Q: The target is a DUF3870 domain-containing protein from Clostridia, and the binder is a nanobody.

Target: MKYTTNTTYIVGNSKSQQNNPITHVYGAFFIAFVIDNDTEEIIDVECNSILPLTNDFIKTIFIGKSIRYDFDHLKAEVEKRYLGSSQKAILVAFKDAQKKYTDVKSGKDIQL

Starting design: QVQLQESGGGLVQAGGSLRLSCAASGYTFIFGRMGWYRQAPGKEREFVAAIDDDGYASYADSVKGRFTISRDNAKNTVYLQMNSLKPEDTAVYYCAARYYYDGVADLYWGQGTQVTVSS

The two are predicted to dock like this:
Amino acid sequence: MKYTTNTTYIVGNSKSQQNNPITHVYGAFFIAFVIDNDTEEIIDVECNSILPLTNDFIKTIFIGKSIRYDFDHLKAEVEKRYLGSSQKAILVAFKDAQKKYTDVKSGKDIQL
Amino acid sequence: QVQLQESGGGLVQAGGSLRLSCAASGYTFIFGRMGWYRQAPGKEREFVAAIDDDGYASYADSVKGRFTISRDNAKNTVYLQMNSLKPEDTAVYYCAARYYYDGVADLYWGQGTQVTVSS
């Protein structure tokens, strides 16, 4: 069984008007996160990369981290280990997902 | 069969300290992320601290600088050192551990230990 009913699906987006090859291919970069509602841990992650290798790799960084509390750790790992053109887009997309998640949990209106 | 056993809770005066322990048994494997959550009466359970198997620790803003999480992988045990305790720290403290196995991320909870901070 892959996901329980006690999980939340959040998508974070990144848009850039500058030279981001992923934005040109897909129009926007995004990452989907599956979050455990009790612990707020990321239990699965996938971005809109064509390459399965990219998604396998980002799972090693994000899975087990808190969507709410672990940005500094995630930023350090991405900057250290993800040496691709979408490096900054990943971090922007994470912050977008974090904000959406935090807003939903506080009862605020969100733009999905 | 994974089991989490918490200890070290109790009654303490404000400004005091307590050290919580959570021993995990489940044979020889090592958990990925271990942590502490707390629930005060009438409130939702909230994150306190967590530590990954490589030793990276995360804290809720309300406890940064006062609480320290650590782990002993050889004993499969996580500790929470709580200093400068305040009445608002009064809660049942739950140990949580996540085990990653075969594409599944199983979550285990302890029974909880009461921490009461008197003024």

How does this design sit?

A: It meets a largely acidic surface. Binder R33 in CDR1 forms salt bridges with target E41 and D70, R98 in CDR3 with target D36 and E41, and D52 in CDR2 with target K65. Binder Y100 lies against target I63 and G64, while the framework covers target T39 and Y69. None of these binders has been made or tested, so all structures and outcomes are predictions.

Q: Call the best design so far the template. What happens with the binder mutations D53I, A57T and R98T?

A: Only R98 has steady contacts, including a hydrogen bond to target T39 and packing against I43. The mutant ranks lower, with no reliable pose. Losing the arginine's salt bridges is a plausible cause.

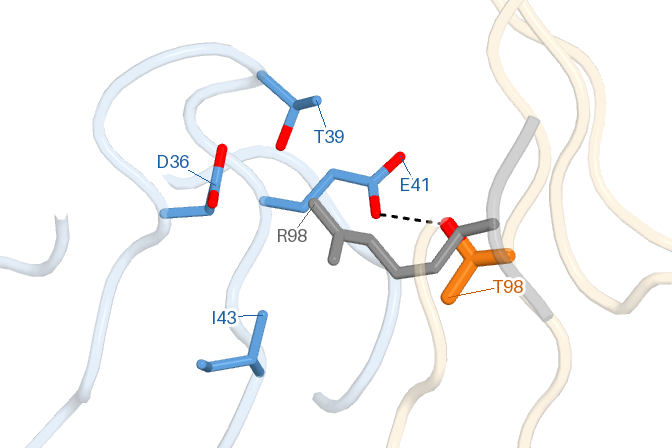
R98T beside target D36, T39 and E41, with the old side chain gray, the new one orange and the target blue. Dashes in these pictures mark polar contacts in a single prediction; the description keeps to bonds found in a majority of the models.

Q: What about R33T, D52Q and Y56S?

A: R33 and D52 supply salt bridges, and Y56 rests on target H73. Predicted affinity falls. The nanobody cannot be placed with confidence, perhaps because several charge pairs vanish together.

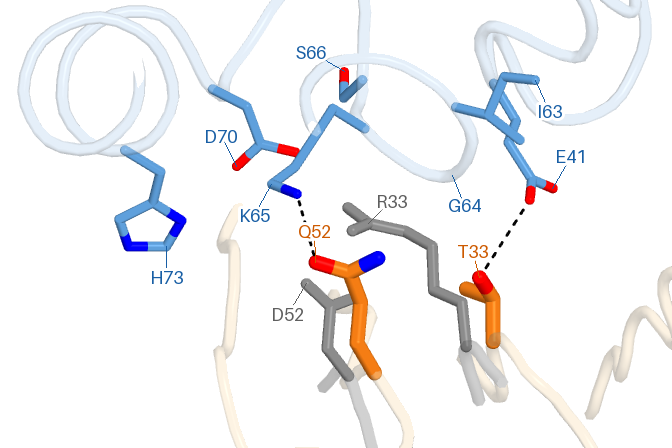
R33T and D52Q near target E41, K65 and D70.

Q: And I30S, Y99D and V104T?

A: None of the three consistently touches the target. The modelled interface deteriorates and the pose becomes uncertain. Added negative charge may suit this acidic surface poorly.

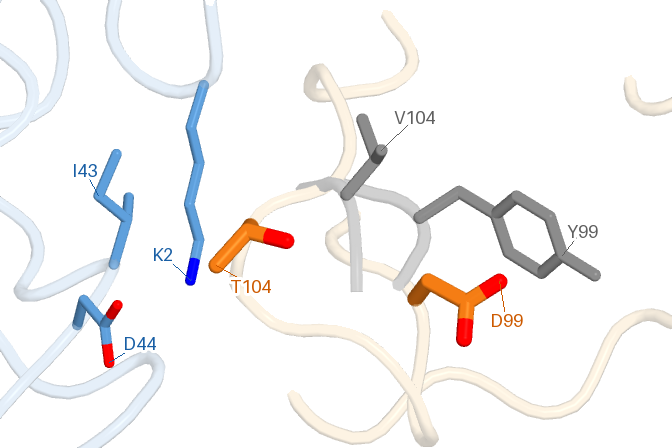
V104T and Y99D with target K2, I43 and D44.

Q: What does D53I do alone?

A: D53 sits in CDR2 without a regular partner. Predicted affinity rises, making this the template. I53 has no partner either, though binder Y100 gains packing against target I43 and R33 loses its bridge to target E41. Removing a negative charge might help, but the contacts offer no clear explanation.

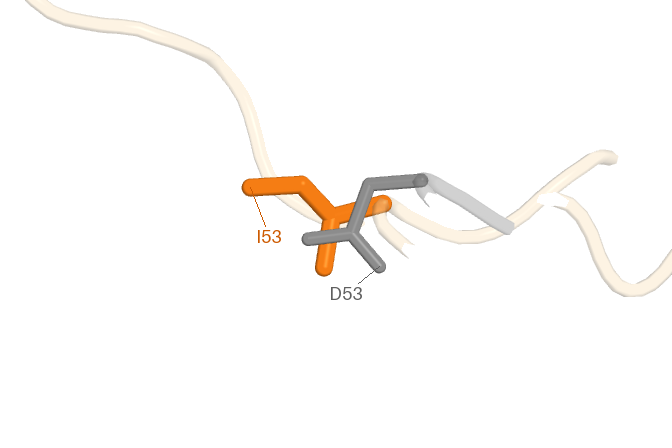
D53I, with no target residue near enough to draw.

Q: Suppose that isoleucine changes again, in I30S, I53N and Y99R?

A: All three positions lack lasting contacts. The modelled interaction gets stronger, and the mutations carry forward. The new residues also stay uninvolved, but binder Y100 now packs against target G64 and hydrogen-bonds to its backbone. Extra positive charge could contribute, although no single mutation can be credited.

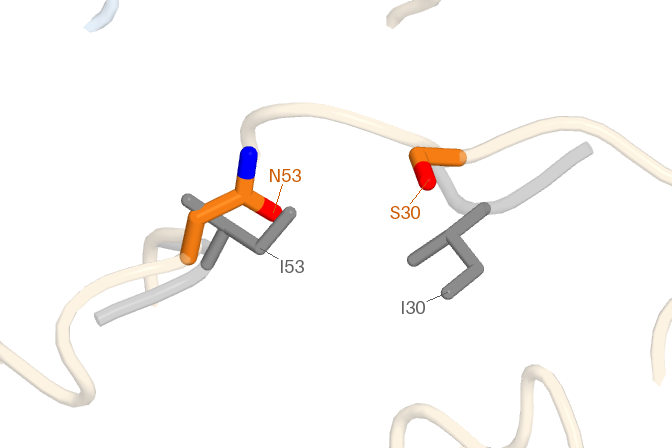
I30S and I53N, with no target residue within drawing range.

Q: How do D54N, R98F and V104T fare?

A: Of these, just R98 holds the target, at D36, T39 and E41. Predicted affinity falls sharply, and no dependable pose emerges. Phenylalanine probably fits badly among these polar groups.

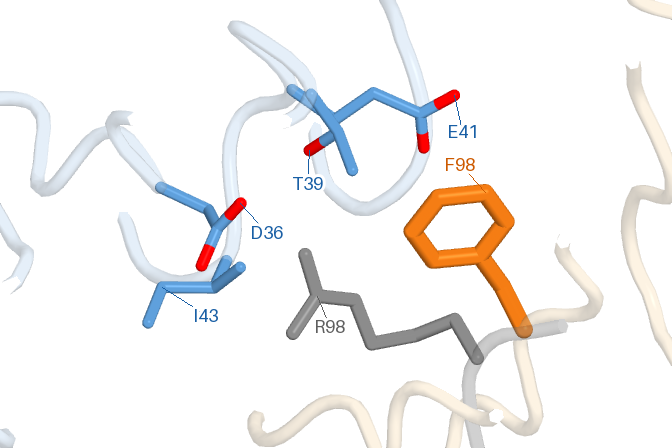
R98F beside target D36, T39 and E41.

Q: What of R33N, D52S and Y56Q?

A: The old residues meet target D70, K65 and H73, respectively. This mutant ranks lower. N33 hydrogen-bonds to target E41 and the G64 backbone, S52 has no steady contact, and Q56 only grazes target K65 and H73. The new bonds seem not to repay the lost salt bridges and ring packing.

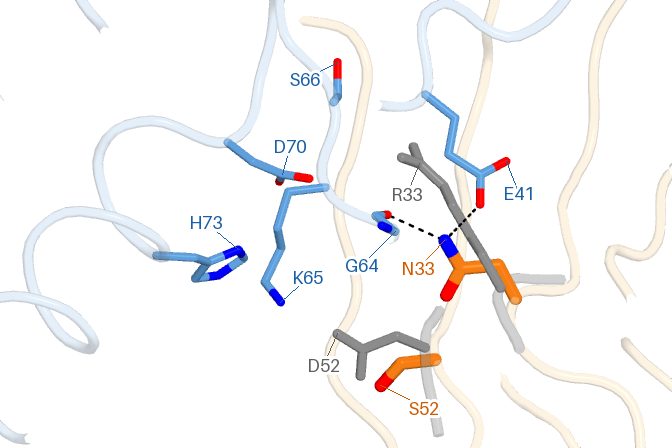
R33N and D52S near target E41, G64, K65 and D70.

Q: And the aromatic set R33F, R98Y and Y100F?

A: Both arginines pair with target acids, while Y100 hydrogen-bonds to target E41 and the backbone of I42 and G64. The modelled interface deteriorates badly, leaving the placement unclear. Losing both charges and the hydroxyl of Y100 probably costs too much polar bonding.

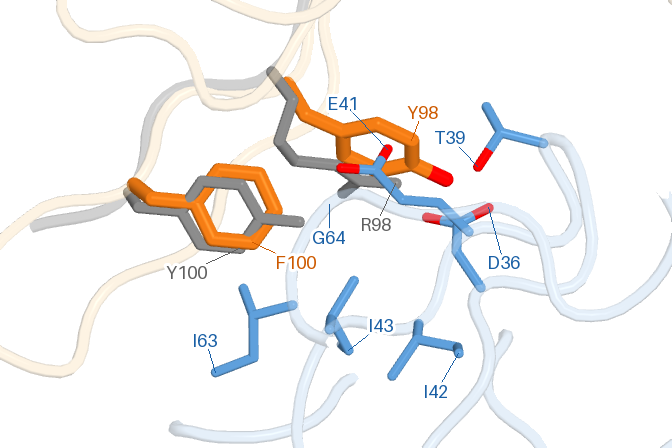
Y100F and R98Y laid onto the earlier design's pose, near target D36, E41, I42 and G64.

Q: What about R98N by itself?

A: It replaces the arginine bridging target D36 and E41. Predicted affinity decreases. N98 hydrogen-bonds only to E41, and binder Y100 loses contacts with target I42 and I43, so the cost may extend along CDR3.

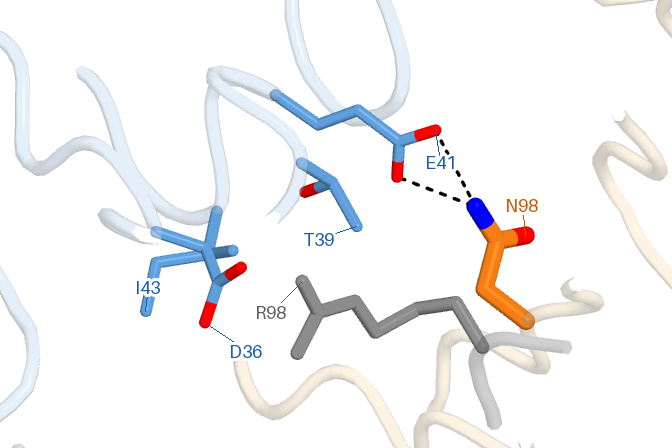
R98N with target D36, T39 and E41.

Q: And R33Q?

A: R33 lies against target E41 and pairs with D70. The modelled interaction gets much weaker, with no trustworthy pose. Glutamine is polar but shorter and neutral, suggesting that charge or reach matters here.

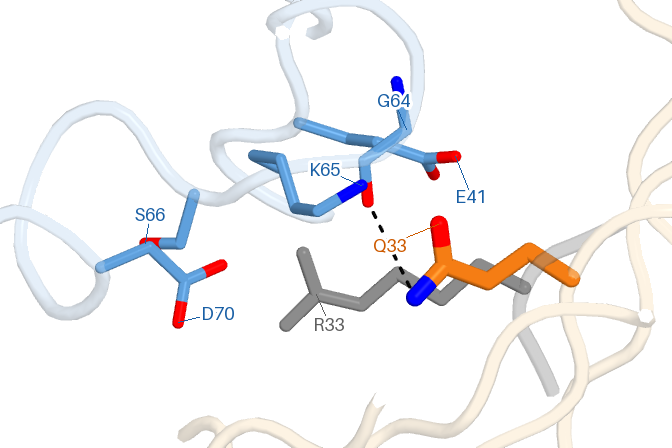
R33Q near target E41, G64 and D70.

Q: What does R98T do on its own?

A: The arginine's links to target D36, T39 and E41 are again at stake. The mutant ranks far lower and has no convincing placement. Threonine is presumably too short to span both acids, and it lacks their complementary charge.

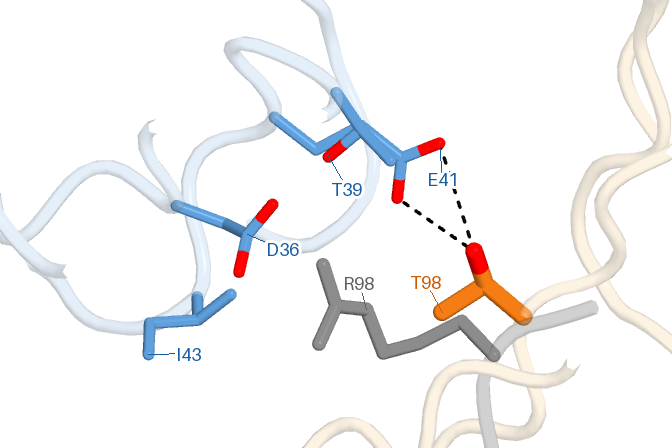
R98T beside target D36, T39, E41 and I43.

Q: What if R98G removes the side chain?

A: That gives up the same links. Predicted affinity falls. G98 makes no stable contact, and binder D52 loses its bridge to target K65. Binder L107 and W109 gain packing against target D36 and D38, which may cushion the loss.

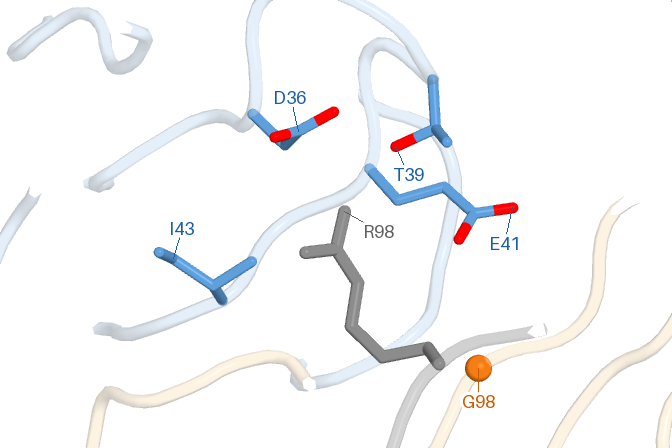
R98G with target D36, T39 and E41.

Q: How about G32Y, N53I and R98T together?

A: G32 in CDR1 and N53 have no regular partners, while R98 still bridges target D36 and E41. The modelled interface improves, and this becomes the template. T98 packs against target E41 and hydrogen-bonds to it, binder R33 regains its E41 bridge, and binder D52 and D54 pick up target H73. Y32 and I53 make no steady contacts. Since R98T alone is so damaging, one or both probably help the loops accommodate threonine.

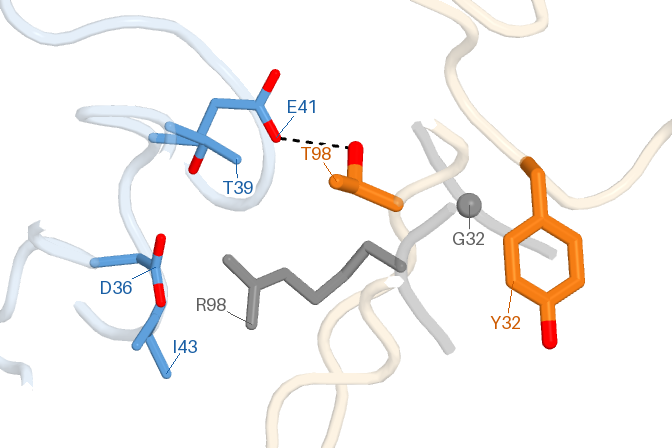
R98T and G32Y with target D36, T39 and E41.

Q: What follows from Y56S, S58K and G103L?

A: Y56 rests on target H73, S58 hydrogen-bonds to target D70, and G103 shares a backbone hydrogen bond with target Y3. Predicted affinity decreases steeply, and the pose is unresolved. Lost ring packing, crowding by lysine or a less flexible CDR3 could each be responsible.

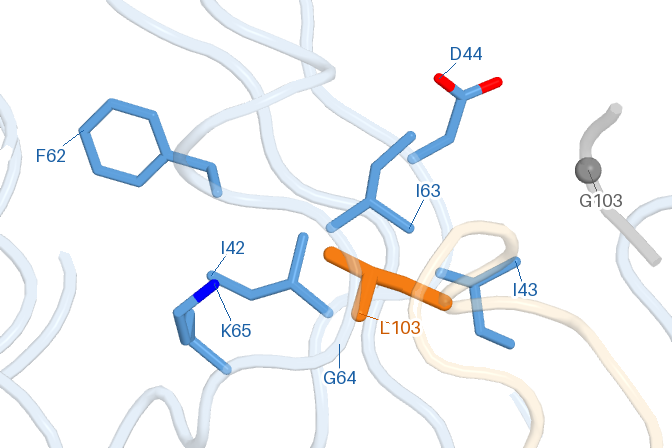
G103L laid onto the earlier design's pose, near target I43, D44 and I63.

Q: And restoring arginine with T98R, alongside V104T and D106E?

A: T98 holds target E41, V104 brushes target K2 and I43, and D106 has no steady partner. This mutant ranks much lower. R98 recovers its salt bridges, but binder Y100 loses its bond to target T39 and its packing against E41, and G103 lets go of target Y3. Arginine may no longer suit this loop, though the other mutations could be to blame.

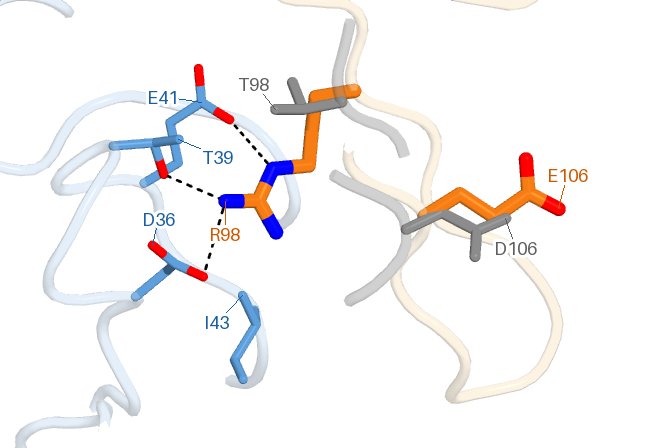
T98R and D106E with target D36, T39 and E41.

Q: What does D52M do?

A: D52 pairs with target K65 and lies against H73. The modelled interaction gets far weaker. M52 merely skims target G64, K65 and D70, while binder R33 loses its bridge to target D70 and D54 its bond to target H73. The aspartate appears to position its neighbours as well as matching the lysine's charge.

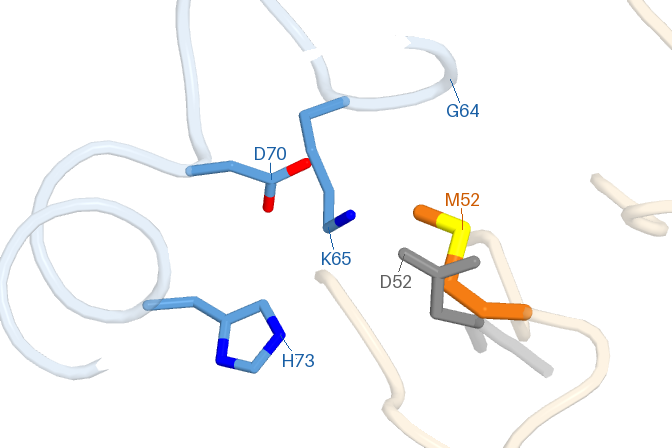
D52M near target K65, D70 and H73.

Q: Which design is best overall?

A: The one carrying I30S, G32Y, D53I, R98T and Y99R. It ranks far higher than the start, with moderate confidence in its predicted interface.

Final design: QVQLQESGGGLVQAGGSLRLSCAASGYTFSFYRMGWYRQAPGKEREFVAAIDIDGYASYADSVKGRFTISRDNAKNTVYLQMNSLKPEDTAVYYCAATRYYDGVADLYWGQGTQVTVSS

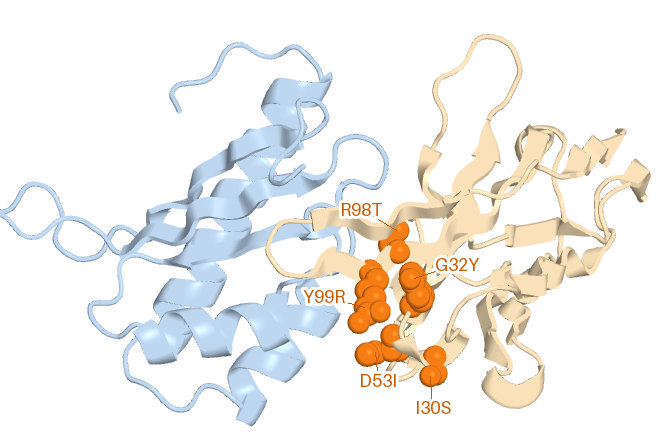
The final complex, with the target pale blue, the binder pale orange and side chains changed from the start as orange spheres.

Q: So what does this target want from a binder?

A: The predictions favor arginine at binder position 33 for target E41 and D70, and aspartate at 52 for target K65. Position 98 depends on context: arginine beats every lone replacement tried, yet threonine serves alongside Y32 and I53. Positions without direct contacts therefore matter too.

The favored design also keeps binder Y100 against target T39, E41, I43 and G64, Y56 on target H73, S58 bonded to target D70, and G103 beside target Y3, though none is mutated in isolation. Its framework sets Y37 on target T39, and F47 and A60 on target Y69.

The predictions argue against neutralizing binder position 33 or 52. More tentatively, they disfavor aromatics at 98, aspartate at 99 and threonine at 104, which appear only in combinations that rank lower.